Designing an antibody Fv against a bacterial nucleotidyltransferase

The target was a bacterial nucleotidyltransferase, possibly a single domain of the full protein.

Target sequence: MALRQEILSTLKQAKNALTDRYGIQALALFGSYSREDANTDSDVDILVELKSPIGIRFIDLADELETLLHRKVDLVSRNGIKPKYFASIERDLIYV

Starting Fv, heavy and light chains: VH: EVQLQESGPSLVKPSQTLSLTCSVTGDSGKFNLWSWIRKFPGNKLEYMGYILNSDNTVYHPSLKSRISITRDTSKNQYYLQLNSVTTEDTATYYCARLSLDYWGQGTSVTVSS VL: DIVLTQSPATLSVTPGDSVSLSCRASQSVGSHLHWYQQKSHESPRLLIKYASTLMSGIPSRFSGSGSGTDFTLSINSVETEDFGMYFCQQRSPNLYTFGGGTKLEIK

The site ran from a loop at P53 to G55 into a helix bearing nonpolar I56, F58 and I59 and acidic D60, D63 and E66. Alongside lay strand residues L50, D74, V76 and S77, a loop from N79 to K82, and Y85. Binder residues are labelled heavy or light and numbered sequentially along each chain; unlabelled residues are the target's. All structures and changes in binding were computed, not measured. Each trial modified the best design so far, called the parent.

Trial 1 put heavy N32Y/V58N/S99R and light H32R on the starting design, and predicted binding rose sharply. The start had no reliable pose. Now heavy Y32 in CDR-H1 lay against G55, F58 and S77 and hydrogen-bonded to the backbone of I54 and G55, as suits a ring tipped with a hydroxyl. Heavy R99 in CDR-H3 packed on I59 and formed salt bridges with D63 and E66. Light R32 grazed D60, and heavy N58 made no lasting contact. The changes shared the credit, and this design became the parent.

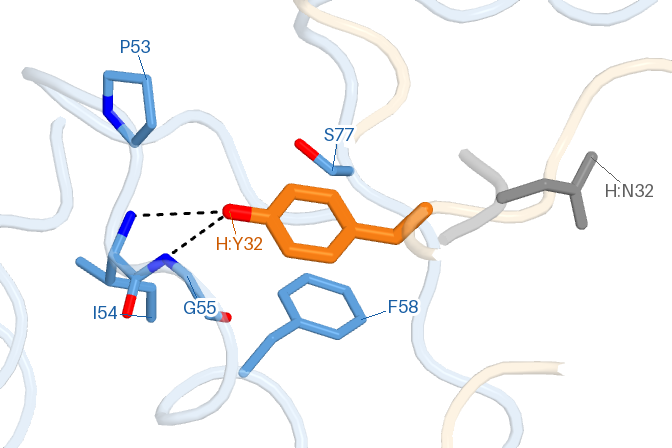
Heavy N32Y near I54, G55, F58 and S77, with the old binder laid onto the new pose; old side chains are gray, new ones orange and target residues blue. In every panel, a dashed line is a polar contact in that particular model; the text goes by what most predictions agree on, which may be fewer bonds.

With heavy Y50K/S54G installed in trial 2, the binder was predicted to be far inferior. Both CDR-H2 residues had made only glancing contact, heavy Y50 with G55 and I56 and heavy S54 with P53, yet the variant had no dependable pose. A charge beside nonpolar I56, or a looser loop, may have been responsible.

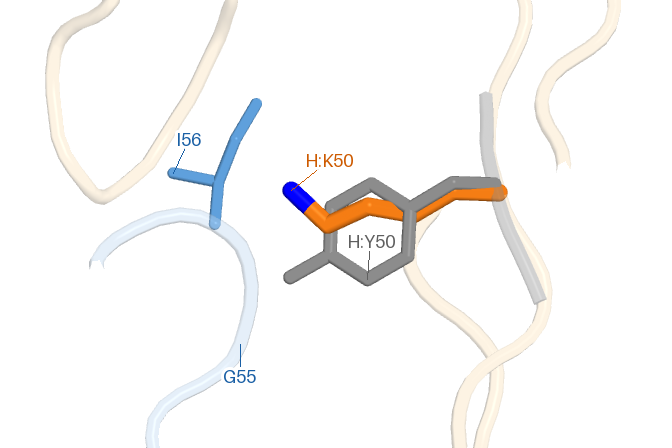
Heavy Y50K near G55 and I56, with the variant laid onto the parent's pose.

For predicted binding, heavy G29A/Y32D with light R91E/N94A was severely detrimental in trial 3. No credible pose remained. In the parent, heavy G29 had bonded backbone to backbone with K82, light N94 had brushed I56, and light R91 had packed on I56 and I59 while pairing with D60. Replacing that arginine and the heavy Y32 ring with acids probably both removed packing and repelled an acidic surface.

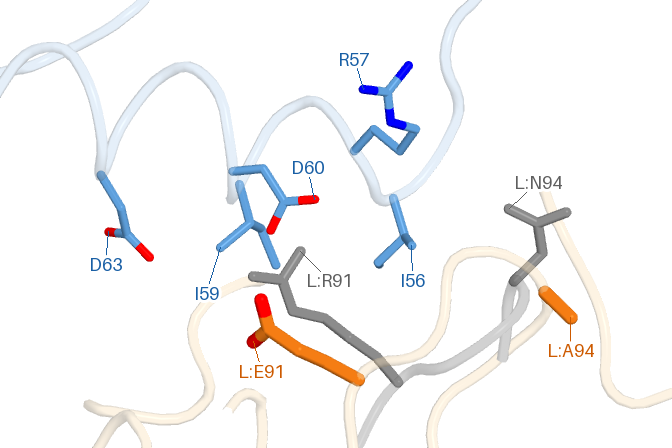
Light R91E/N94A near I56, R57, I59, D60 and D63.

Trial 4, heavy R99M, left predicted binding about flat. Methionine kept the packing on I59 but gave up the salt bridges to D63 and E66. Those bridges apparently added little, perhaps because pairing charges barely repays stripping them of water. The parent stayed.

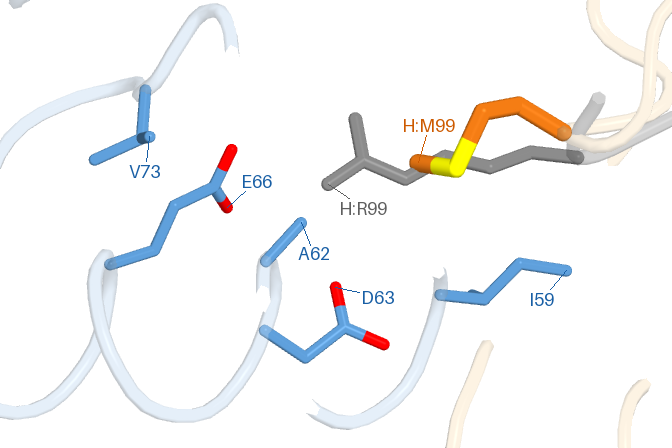
Heavy R99M near I59, A62, D63, E66 and V73.

With heavy Y50H and light Y96M, trial 5 gave a predicted superior binder. Heavy H50 packed on I56, which the tyrosine had only skimmed, and light M96 in CDR-L3 kept that position's contact with I56. Heavy R99 gained A62 and light P93 gained R57, while light R91 lost its bridge to D60. A better fit around I56 was plausible, but neither change could be credited alone. Both were carried forward.

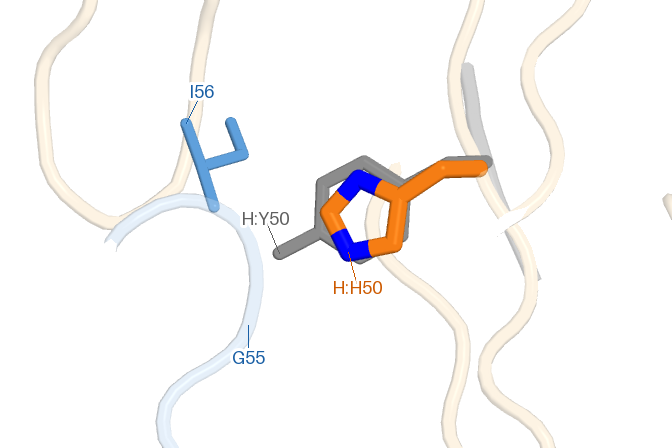
Heavy Y50H near G55 and I56.

As far as modelled binding went, heavy S28Y/R99K with light Y50N/L95I was roughly neutral in trial 6. Heavy Y28 reached Y85 less well than serine had. Heavy K99 kept I59 and D63 but lost A62, E66 and a bond to the V73 backbone. Light N50 still bonded to D63 but not D60, light I95 grazed I56 as before, and light P93 left R57. These lost contacts seemed dispensable, and the parent was kept.

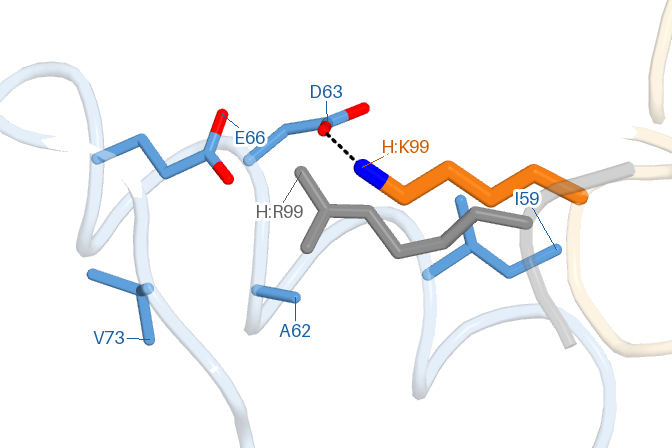
Heavy R99K near I59, A62, D63, E66 and V73.

In trial 7, heavy K30I with light P93M lowered predicted binding. Heavy K30 had paired its charge with D74 and laid its chain on V76 and Y85; isoleucine kept only Y85. Backbone bonds from heavy G29 to K82 and heavy N53 to N79 also went. Light M93 still packed on R57, making the lysine's loss the likelier cause.

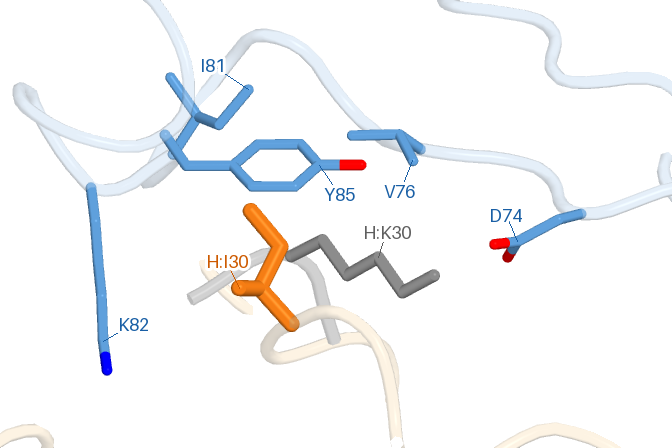
Heavy K30I near D74, V76, I81, K82 and Y85.

With heavy Y32E and light R32L/N94Q/L95I in trial 8, the predicted binder was much inferior. Heavy E32 lost the tyrosine's packing and backbone bonds and brought a like charge close to D74. Light L32 could not keep the arginine's bridge to D60, while light Q94 and I95 remained marginal at I56. Heavy G29, L52 and N53 lost contacts too, suggesting a general loosening.

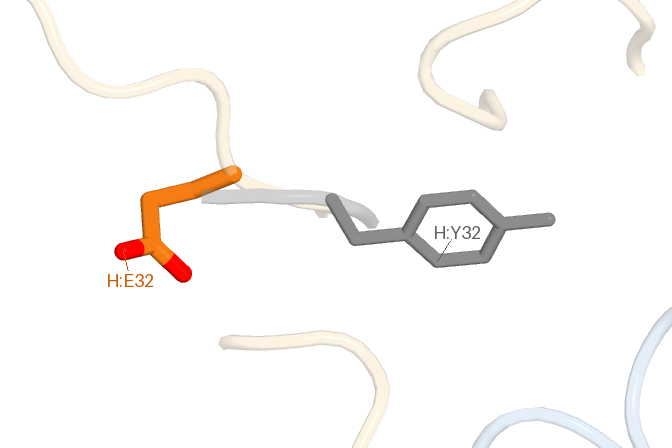
Heavy Y32E, with the old binder laid onto the new pose and no target residue close enough to draw.

Heavy L33G/R99S, in trial 9, was beneficial for predicted binding. Heavy G33 gave up the leucine's contact with G55, and heavy S99 kept I59 while shedding A62, D63, E66 and V73. Heavy N56 gained P53, and heavy L98 left F58. The mostly lost contacts did not explain the gain, though removing bulk may have let the loops settle. This became the parent.

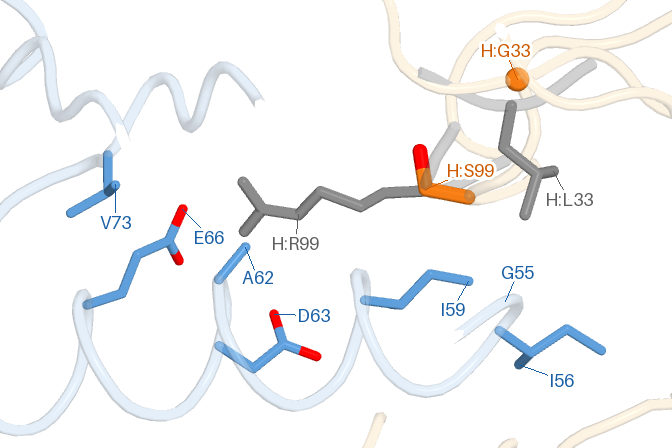
Heavy L33G/R99S near G55, I56, I59, A62, D63, E66 and V73.

Trial 10, heavy S54Y, sent predicted binding far down. The ring packed on P53, N79 and G80, where serine had merely brushed P53. Heavy L98 gained I56, but heavy S28 lost Y85. The contacts offered no clear reason for so large a fall, and showed that touching more of the target need not help.

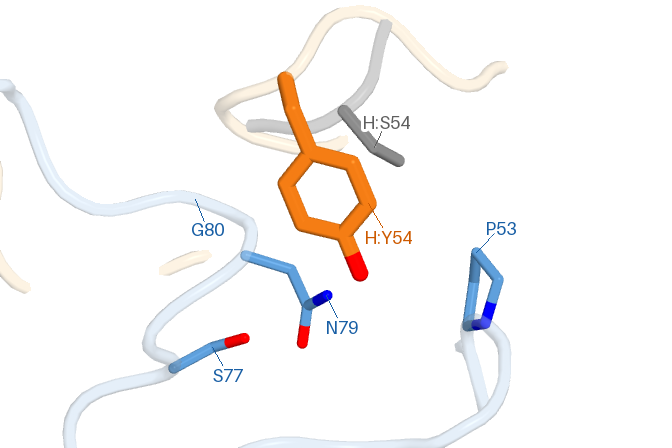
Heavy S54Y near P53, S77, N79 and G80.

With heavy K30Y/N53S and light N94M/M96I, trial 11 yielded a far inferior predicted binder. Heavy Y30 kept Y85 but lost D74 and V76. The shorter heavy S53 lost the asparagine's bond to the N79 backbone and its packing on G80. Light M94 lost a faint contact with I56, which light I96 still packed on. The pose shifted, plausibly because both heavy-chain anchors had weakened.

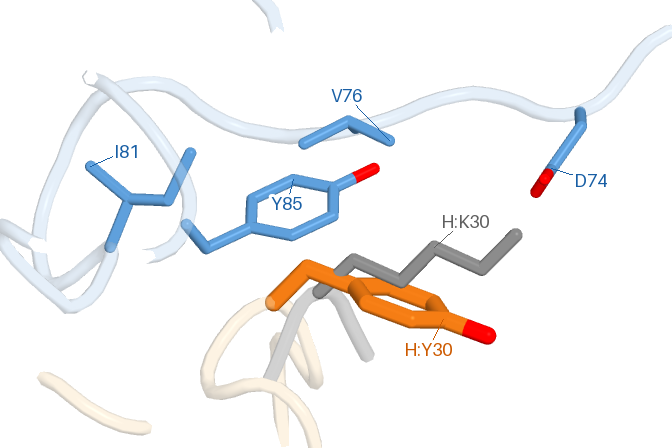
Heavy K30Y near D74, V76, I81 and Y85.

For computed binding, light S92W/P93F in trial 12 was detrimental. Light W92 reached I56 no better than serine, and light F93 lost the proline's packing on R57. Light N94 gained a bond to the I56 backbone, but heavy H50 lost I56. The large rings may have disturbed CDR-L3 without finding a surface to cover.

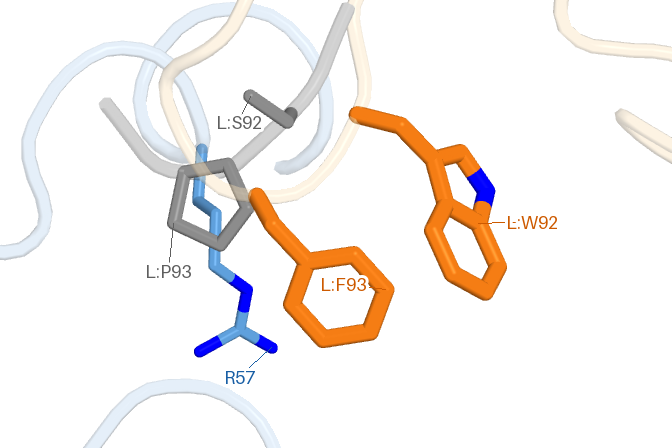
Light S92W/P93F near R57.

Trial 13, heavy K30N/N56M, brought predicted binding down. Heavy N30 packed on I81 and Y85 and bonded to the K82 backbone, but lost D74 and V76. Heavy M56 kept P53. New contacts from heavy S28 to K82 and heavy L98 to I56 came with the loss of the heavy G29 and N53 backbone bonds. Again, nothing seemed to replace the lysine's reach and charge.

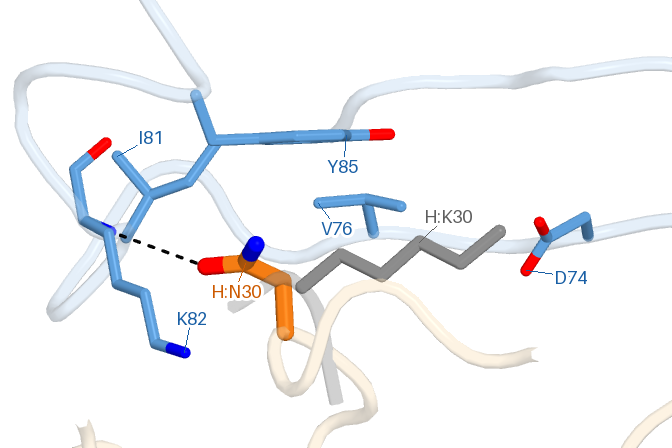
Heavy K30N near D74, V76, I81, K82 and Y85.

With heavy L98T/S99P in trial 14, the binder was expected to be far inferior. Heavy T98 packed on I59, where leucine had skimmed G55 and I59, and heavy P99 kept I59. However, the pose moved: heavy K30 traded D74 for E66 and the V73 backbone, heavy Y32 reached I59, and heavy S28 and G29 lost Y85 and K82. Proline's constrained backbone may have reshaped CDR-H3.

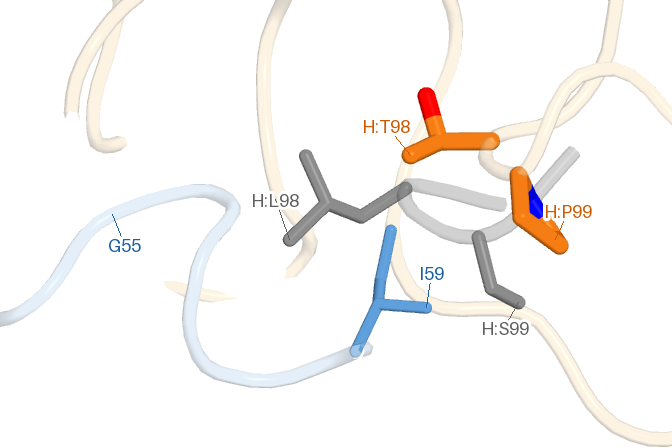
Heavy L98T/S99P near G55 and I59.

In trial 15, heavy G29S/S54D/N56R with light P93S was detrimental to predicted binding. Heavy S29 packed on Y85 instead of bonding to K82, perhaps because that bond needed glycine's flexibility. Heavy D54 grazed N79 rather than P53, heavy R56 kept P53, and light S93 traded R57 for a brush with I56. Heavy K30 gained a bridge to D45, but heavy S28, Y32 and H50 lost their respective contacts with Y85, I54 and I56.

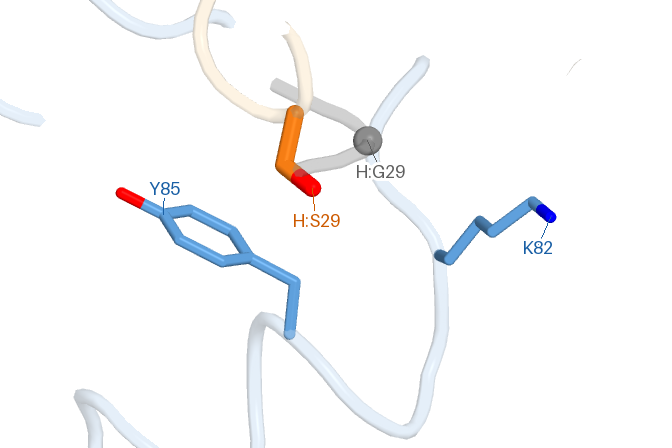
Heavy G29S near K82 and Y85.

Trial 16, heavy Y32K/S99N, cut predicted binding steeply. Heavy K32 only grazed D43 and D74, losing the ring's contacts, and heavy N99 scarcely reached I59. The pose shifted, pulling heavy S28, G29 and K30 from Y85, K82 and D74. Heavy Y47, heavy L52 and light R91 found I56, F58 and D60 without making up the loss. Neither charge appeared to substitute for heavy Y32.

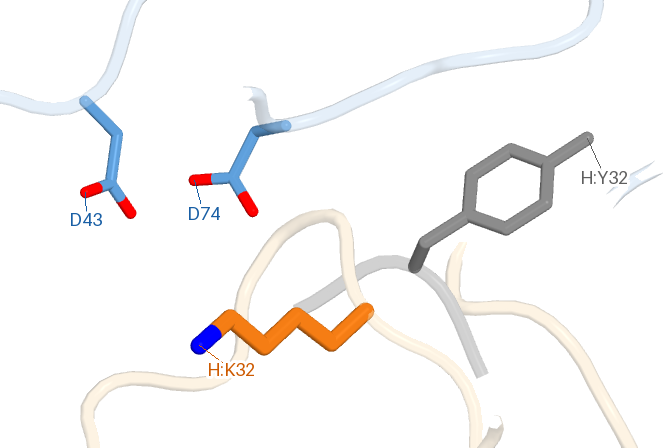
Heavy Y32K near D43 and D74, with the old binder laid onto the new pose.

With heavy H50V/N56V installed in trial 17, the predicted binder was inferior. Heavy V50 lost the histidine's packing on I56 and heavy V56 hardly met P53, although light R91 regained D60. Short, branched valine probably lacked the reach.

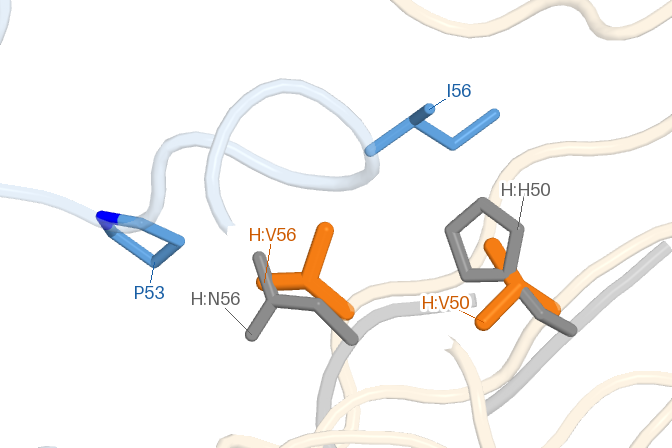
Heavy H50V/N56V near P53 and I56.

As far as predicted binding went, heavy H50Y in trial 18 was beneficial. The tyrosine packed on G55 as well as I56, and light R91 recovered its bridge to D60. The larger ring apparently fitted better in this parent, suggesting that the gain in trial 5 came from light Y96M or depended on the surrounding residues. The change was kept.

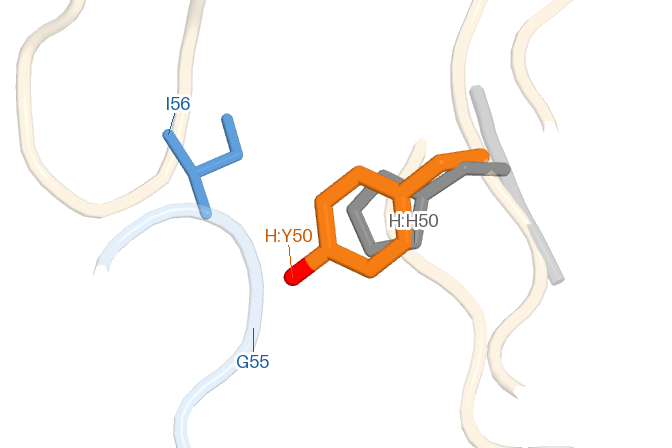
Heavy H50Y near G55 and I56.

That design was the best overall, with a confident modelled interface and far better predicted binding than the start. It carried heavy N32Y/L33G/V58N and light H32R/Y96M, with heavy S99 and Y50 restored.

Final sequence: VH: EVQLQESGPSLVKPSQTLSLTCSVTGDSGKFYGWSWIRKFPGNKLEYMGYILNSDNTNYHPSLKSRISITRDTSKNQYYLQLNSVTTEDTATYYCARLSLDYWGQGTSVTVSS VL: DIVLTQSPATLSVTPGDSVSLSCRASQSVGSRLHWYQQKSHESPRLLIKYASTLMSGIPSRFSGSGSGTDFTLSINSVETEDFGMYFCQQRSPNLMTFGGGTKLEIK

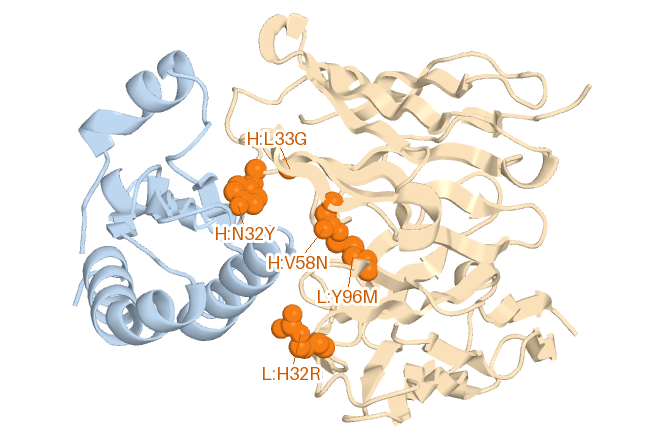
The final complex, with the target pale blue, the binder pale orange and side chains that differ from the start as orange spheres.

The predictions favored tyrosine at heavy 32, covering L50, G55, F58 and S77 and bonding to the I54 backbone. They also favored glycine at heavy 29 against K82, lysine at heavy 30 spanning D74, V76 and Y85, and asparagine at heavy 53 for the N79 backbone. I56 was best served by a ring at heavy 50 together with light M96 and R91. The acidic helix face was met by light R32, K49, Y50 and R91, while serine sufficed at heavy 99. The predictions disfavored charge at heavy 32, an acid at light 91, lysine or valine at heavy 50, proline at heavy 99, and large rings at heavy 54 or light 92 and 93. Of these, only heavy S54Y was tried alone, so the other cautions rest on combined changes.